The site on this bacterial EthD domain-containing protein posed a mixed chemical problem: aromatic and proline surfaces to cover, with acidic side chains close by that needed polar partners. The binder was a nanobody, numbered here sequentially rather than by an antibody scheme. All structures and binding effects described were computed, not measured.

Target sequence: MPRFRSFVIACALLATLPATSLAQAPAASTAAAPFVVEYYYKTRWGAFDEFKALFRKNHYPVLMKEQALGRILKVTVDYPVYHGTEDGRWDMRVTITFKDAATAFAPFDNSAILKELYPDKALFDKEEQRRFELLQAHWDLPVKAENLATWK

Starting nanobody: QVQLVESGGGLVQAGGSLRLSCTASGYTFSAYNMAWYRQAPGKERELVAAINKNGIIYYADSVKGRFTISRDNTKNTVSLQMDSLKPEDTAVYYCNAYTSPESSLSFEEFWGQGTQVTVSS

Predicted structure:
């Protein structure tokens, strides 16, 4: 295998693989800002408890694997205390903080994670299809935070 | 069957412009995130720009301010306008369509065959 390898080794050092642990990026490393997405779920009448159970069973563990890999920094769930009009209704909001925009925009093939967590693929596929069938609507909204300390 | 076809590559002098286009067929285009990647000889493929299904855009630092990604869901196209081209932009450019597993039933990913962009000094 050829001599370009020695030059490539220098370029591979440039592979700027900030080999910093994904869980321990140094604060001074000028890490890109986290990228936040809000995921809204509006379930059909009477379907919320089943939807939530399937989410907990078949989706939340996948998000935890993504967190362990450092792709996701934080996952939170909110429920409305009061509902607005039917047009504005949502029943569950999941907020995911990704490490940065580059991570959030990179394709992420989760098939190995799914195979590890759900060896009965037919059951998993059926239950995931059911989880989406319980929704009247679902939408995701990337959001930007502003540090209000910059407002003098 | 999903098909992605790139066009618009070619040879251009430094400082010039090219517009890449990628046309998709065989799927519901508006449900997918779209991206452009590039790979120069001897280098790893790198993400250049992406536009998600909601129209939110990402650019790699090396192209910010020079490249513009856009999509037209009625024509099933994603485009990359490349201005102020540099010899370092020389690469094969690939169109990519993918889903986000955090909000989609399953992960899906498709690639075009690529189009060569060559920037002469």
């Amino acid at each position: 295998m050829p001599r370009f390898r020695s030059f490539v080794i220098a370029c591979a050092l440039l592979a700027t693989l900030p080999a910093t642990s994904l869980a321990q990026a140094p604060a001074a490393s000028t890490a890109a800002a986290p990228f936040v997405v809000e995921y809204y779920y509006k379930t059909r009448w009477g379907a919320f408890d089943e939807f939530k159970a399937l989410f907990r069973k078949n989706h939340y563990p996948v998000l935890m694997k993504e967190q362990a890999l450092g792709r996701i920094l934080k996952v939170t769930v909110d429920y409305p205390v009061y509902h607005g009009t039917e047009d504005g209704r949502w029943d569950m909001r999941v907020t995911i903080t990704f490490k940065d925009a580059a991570t959030a925009f990179a394709p992420f093939d989760n098939s190995a994670i799914l195979k590890e967590l759900y060896p009965d693929k037919a059951l998993f596929d059926k239950e995931e299809q059911r989880r989406f069938e319980l929704l009247q609507a679902h939408w995701d909204l990337p959001v930007k935070a502003e540090n209000l300390a910059t407002w003098k | 069957q999903v098909q992605l076809v790139e066009s618009g590559g070619g040879l251009v002098q430094a400082g010039g412009s090219l517009r890449l286009s990628c046309t998709a067929s065989g799927y519901t285009f508006s449900a997918y995130n779209m991206a452009w990647y590039r790979q120069a000889p001897g280098k790893e493929r790198e993400l250049v720009a992406a536009i998600n299904k909601n129209g939110i855009i990402y650019y790699a630092d090396s192209v910010k301010g020079r490249f513009t990604i856009s999509r037209d869901n009625t024509k099933n196209t994603v485009s990359l306008q490349m201005d102020s081209l540099k010899p370092e932009d020389t690469a094969v450019y690939y169109c990519n369509a993918y889903t986000s597993p955090e909000s989609s039933l399953s992960f899906e990913e498709f690639w075009g065959q690529g189009t060569q962009v060559t920037v002469s000094s």

Initially, the binder's CDR2 covered the target's Ala101, Ala102 and Phe105, while CDR3 spanned the Pro107 loop and the region around Tyr39 and Glu66. Each variant was compared with its parent, the best design up to that point.

The Y98R/F107Y variant was predicted to engage the target far less strongly than the parent. In CDR3, Tyr98 had hydrogen-bonded to the backbone of target Phe105, and Phe107 had lain against target Pro107, Phe108 and Asp109. The variant could not be placed reliably, leaving the cause unresolved.

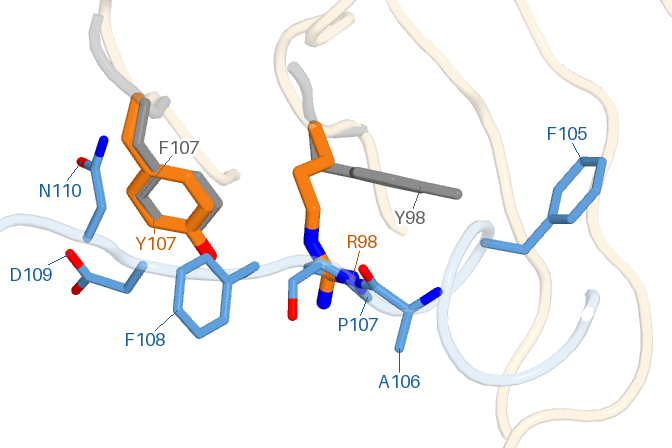
Y98R/F107Y overlaid on the parent's pose near target Phe105 and Pro107, with old side chains gray, new ones orange and target residues blue. Each close-up shows one of several predicted models, with close polar atoms joined by dashes; the discussion ignores those that don't recur across predictions.

Carrying S100D/E102H/S103N/L105F in CDR3, the binder was predicted to bind better, and it became the parent. Glu102 had formed a salt bridge with target Arg71 but sat near the like-charged Glu66. His102 instead hydrogen-bonded to Glu66, still touching target Tyr39 and Phe98. Asn103 added a hydrogen bond to target Asp140, and the binder's Phe105 spread over target Asp125, Glu128, Gln129 and Phe132. These gains perhaps outweighed Asp100's proximity to Asp140 and the loss of binder Lys53's salt bridge there, though no mutation was isolated.

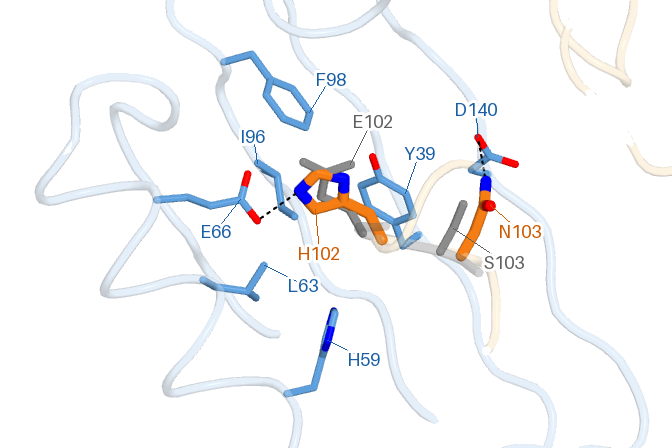
E102H and S103N near target Tyr39, Glu66 and Asp140.

Relative to that parent, I56A/I57V in CDR2 made a better predicted binder and was also kept. Ala56 retained contact with target Phe105 but gave up Pro142, while Val57, like the isoleucine, only grazed Phe105. The contacts did not explain the gain.

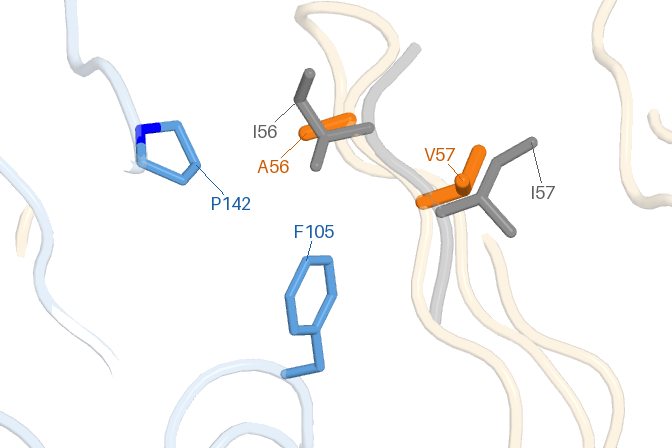
I56A/I57V beside target Phe105 and Pro142.

The Y98V variant engaged the target far less strongly in the prediction. Valine still touched target Pro107 but could not replace the hydrogen bond to the Phe105 backbone, suggesting that tyrosine's reach and hydroxyl mattered. New contacts elsewhere did not compensate.

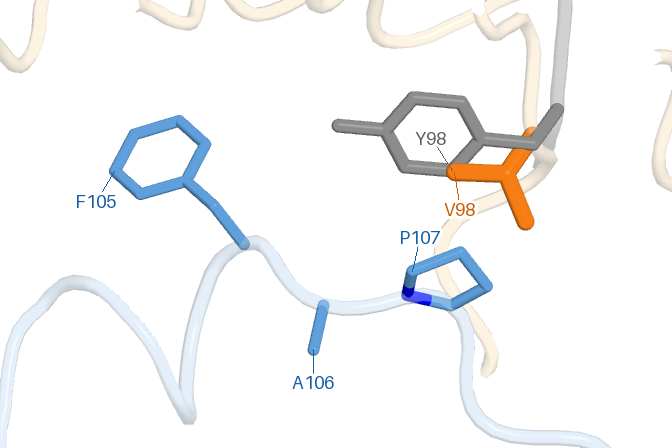
Y98V beside target Phe105, Ala106 and Pro107.

Carrying F107I, the binder was expected to bind much worse. The phenyl ring had covered target Pro107, Phe108 and Asp109, whereas isoleucine only brushed Phe108 and Asn110. Hydrophobicity alone was apparently insufficient, and this loop probably suited a broad, flat face.

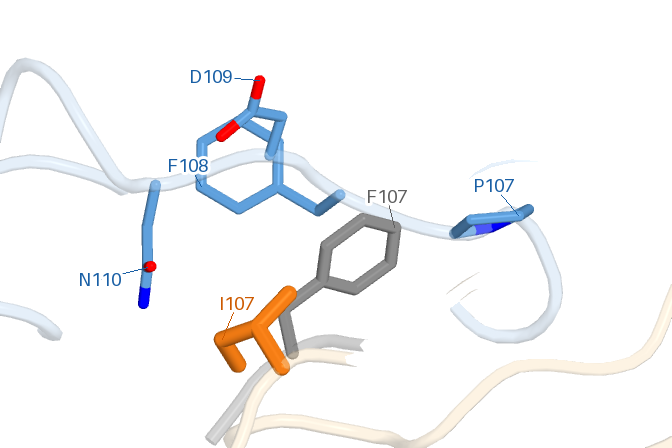
F107I against the target loop from Pro107 to Asn110.

Relative to the parent, P101N/F107V gave a far poorer predicted binder. In CDR3, Asn101 exchanged proline's contact with target Asn110 for hydrogen bonds to His59 and Glu66, while Val107 scarcely met the target loop. The pose shifted, and binder Asn103 lost its bond to Asp140. Removing the ring at 107 might alone have accounted for the drop.

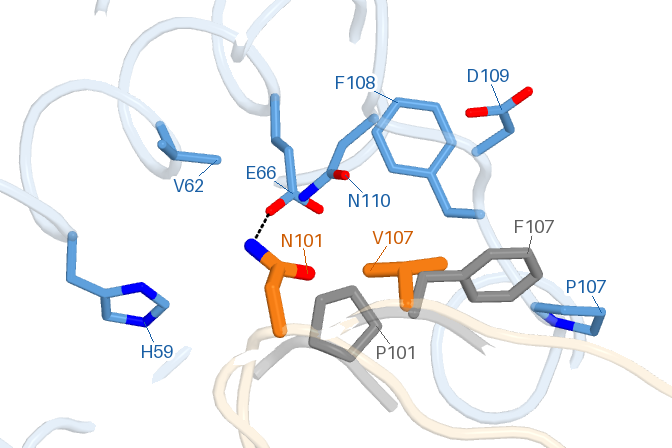
P101N/F107V near target His59, Glu66 and the Pro107 loop.

The K53E/N103Y/S104T/F105N variant was modelled as engaging the target far less strongly. Glu53 brought CDR2 negative charge near target Asp140. Tyr103 kept a bond to Asp140 and added contacts with Tyr39, His138 and Trp139, and Thr104 settled against Phe132. Asn105 left Phe132 for hydrogen bonds to target Asn58, His59 and Glu128. Charge repulsion or the cost of burying polar groups might have outweighed these additions.

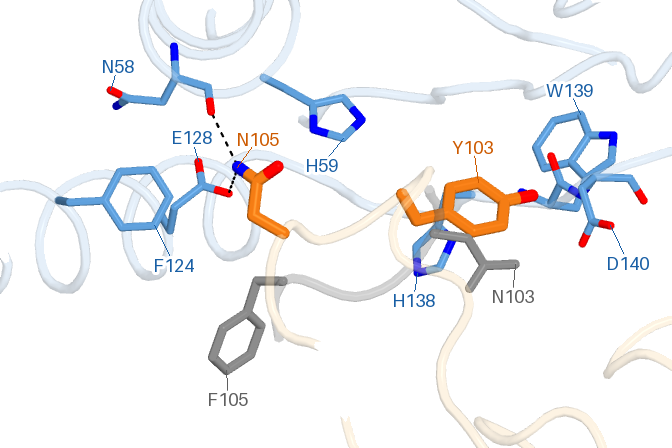
N103Y and F105N with target His59, Glu128, His138 and Asp140.

Carrying N54Y/N103H, the binder was predicted to bind much worse. Both asparagines, in CDR2 and CDR3, had hydrogen-bonded to target Asp140. Both rings did likewise, and His103 also lay against target His138 and Trp139. Crowding was possible, but the contacts showed no clear reason for the loss.

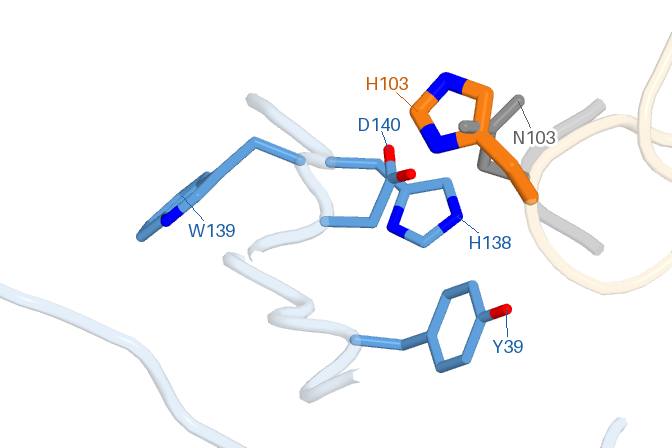
N103H beside target His138, Trp139 and Asp140.

Relative to the parent, N103Y/F107H also made a far poorer predicted binder. Tyr103 traded the hydrogen bond to target Asp140 for backbone bonds with His138 and broader packing. His107 lost target Pro107 and only skimmed Phe108 and Asn110, so its smaller, polar ring seemed a poor substitute for phenylalanine, although the two effects could not be separated.

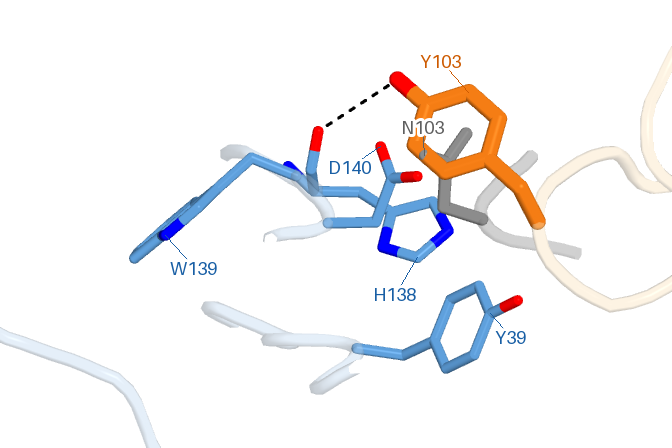
N103Y with target Tyr39, His138, Trp139 and Asp140.

The Y58S/Y98P variant had far weaker predicted engagement. It removed the CDR2 ring covering target Ala101, Ala102 and Phe105, along with Tyr98's hydrogen bond. No dependable pose emerged. Proline might also have distorted the base of CDR3.

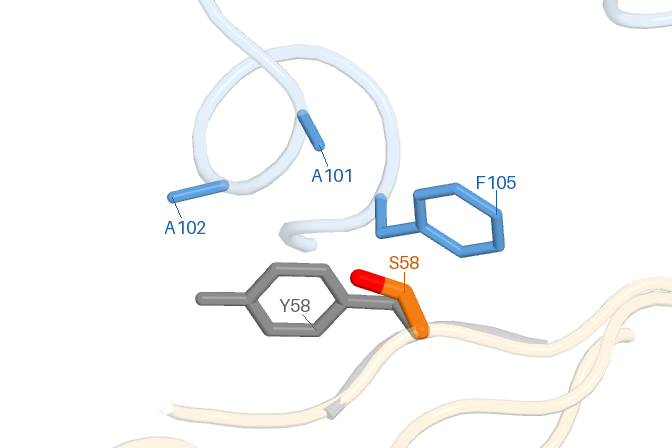
Y58S overlaid on the parent's pose beside target Ala101, Ala102 and Phe105.

Carrying D100E/F107Y, the binder was computed to bind much worse. Glu100 hydrogen-bonded to target Tyr39, which aspartate had only grazed, but lay near the like-charged Asp140. Tyr107 kept target Phe108 and Asp109 but lost Pro107, and binder Asn103 lost its Asp140 bond. Either the longer acid or the added hydroxyl could have been responsible.

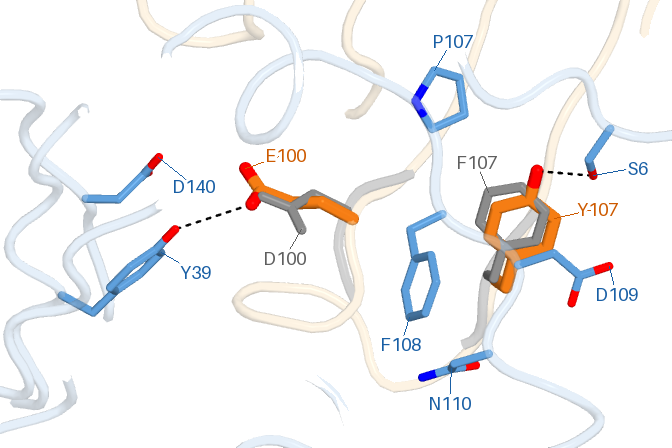
D100E/F107Y near target Tyr39, Asp140 and the Pro107 loop.

Relative to the parent, Y98E/S104T gave a far poorer predicted binder. Ser104 had hardly touched target Phe132, whereas Tyr98 had both hydrogen-bonded and packed. The variant's placement was uncertain, but glutamate was the likelier cause, since a carboxylate could neither donate to a backbone carbonyl nor readily cover target Pro107.

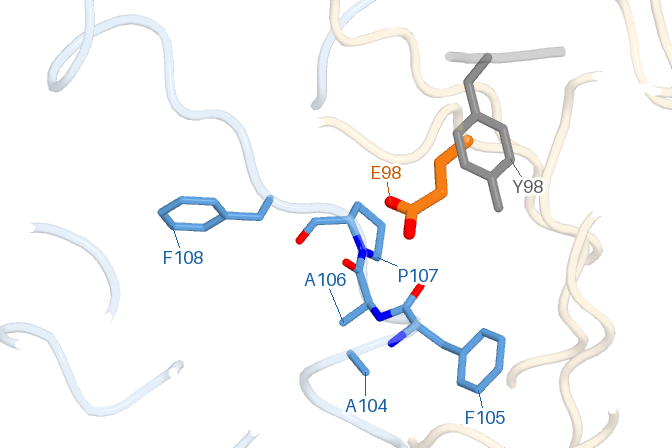
Y98E near target Phe105, Pro107 and Phe108.

The Y58R variant was predicted to engage the target less strongly. Arginine kept tyrosine's contacts with target Ala102 and Phe105 but lost Ala101. A flexible, charged chain presumably covered this nonpolar patch less well than a ring.

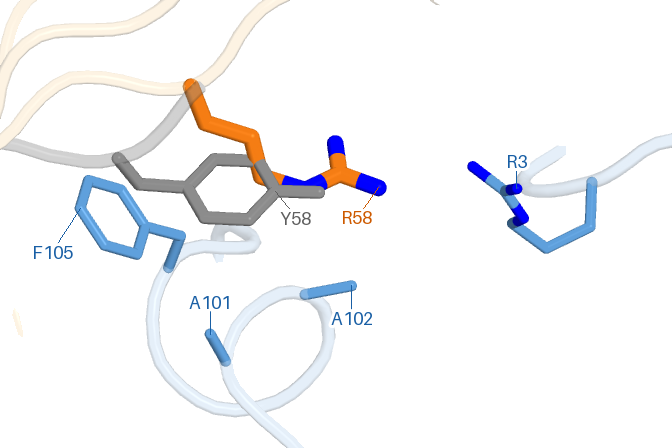
Y58R with target Arg3, Ala101, Ala102 and Phe105.

Carrying V57I/P101S, the binder was expected to bind worse. The restored Ile57 still only grazed target Phe105, and Ser101 replaced proline's packing on target Asn110 with a hydrogen bond. A more flexible CDR3 was one possible cause, and partial reversal of the earlier CDR2 change was another.

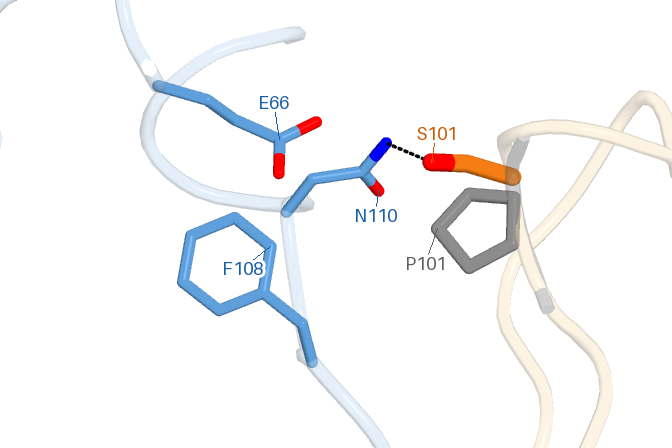
P101S near target Glu66, Phe108 and Asn110.

Relative to the parent, Y58W made a better predicted binder and was carried forward. Tryptophan met the same target residues as tyrosine: Ala101, Ala102 and Phe105. Its larger ring probably covered them more fully, consistent with arginine's poorer showing.

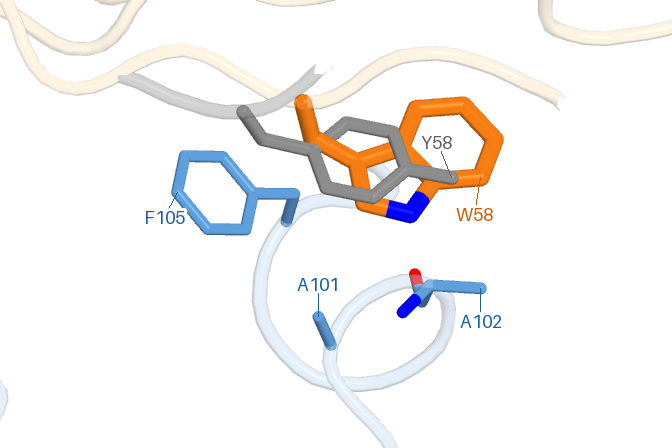
Y58W against target Ala101, Ala102 and Phe105.

The Y98F variant engaged the target less strongly than this new parent in the prediction. Phenylalanine rested on target Ala106 and Pro107 but lost the hydrogen bond to the Phe105 backbone, pointing to a role for the hydroxyl itself. The penalty was milder than valine's in the earlier parent, suggesting that the ring contributed too.

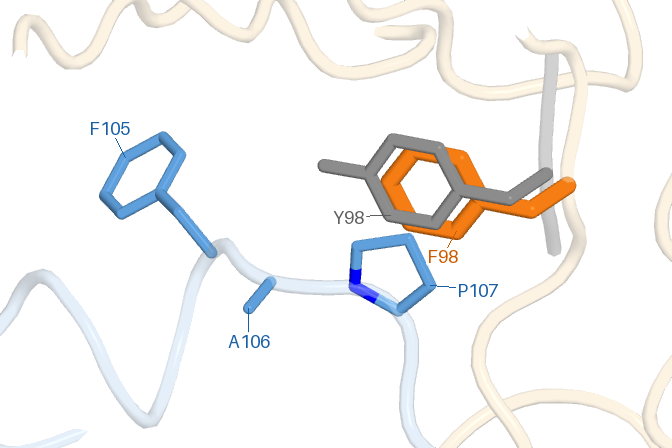
Y98F beside target Phe105, Ala106 and Pro107.

Carrying F105L, the binder was predicted to bind about like the parent, which was retained. Leucine kept the contact with target Phe132 and also touched Glu128, so this binder position apparently did not require an aromatic ring.

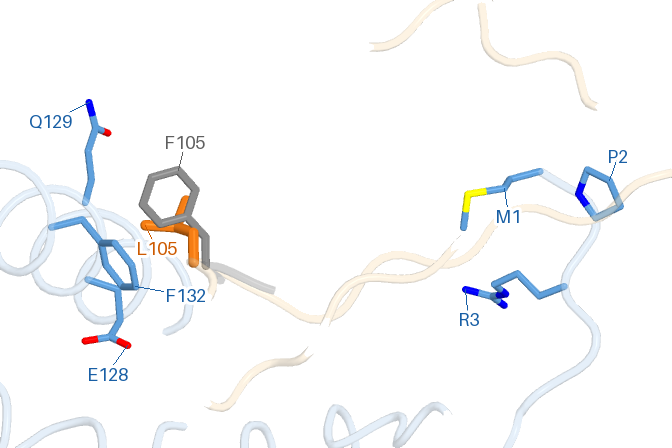
F105L near target Glu128, Gln129 and Phe132.

The best design overall combined I56A/I57V/Y58W with S100D/E102H/S103N/L105F. It had a confidently modelled interface and was predicted to bind far better than the starting nanobody.

Final nanobody: QVQLVESGGGLVQAGGSLRLSCTASGYTFSAYNMAWYRQAPGKERELVAAINKNGAVWYADSVKGRFTISRDNTKNTVSLQMDSLKPEDTAVYYCNAYTDPHNSFSFEEFWGQGTQVTVSS

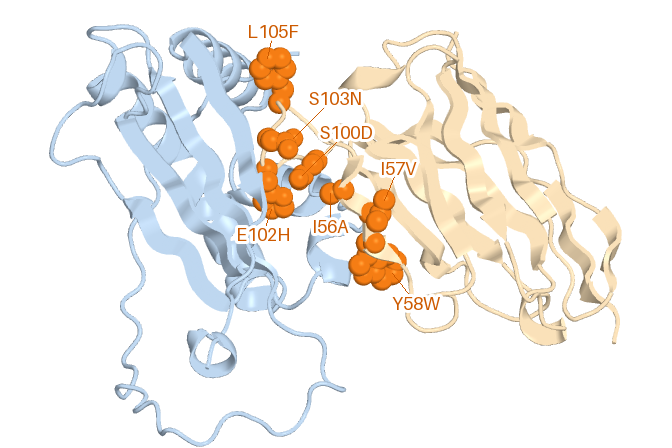
The final complex, with the target pale blue, the binder pale orange and side chains differing from the start as orange spheres.

The predictions favored a binder with aromatic residues at three positions along the target's Ala101 to Asp109 stretch: tryptophan at 58 over the alanines and Phe105, tyrosine at 98 for the backbone hydrogen bond, and phenylalanine at 107 on the Pro107 loop. Every variant that replaced Tyr98 or Phe107 fared worse, even with conservative mutations.

On the acidic side, they favored binder His102 facing target Glu66 and a compact Asn103 facing Asp140, although these were introduced only as part of a group. Binder position 105 accepted either leucine or phenylalanine against target Phe132, and Ala56, Val57 and Pro101 were best retained, again on evidence from paired mutations. The predictions argued against arginine at 58 and, less conclusively, against larger rings at 103 or glutamates near Asp140. Extra hydrogen bonds did not rescue variants that gave up the aromatic packing.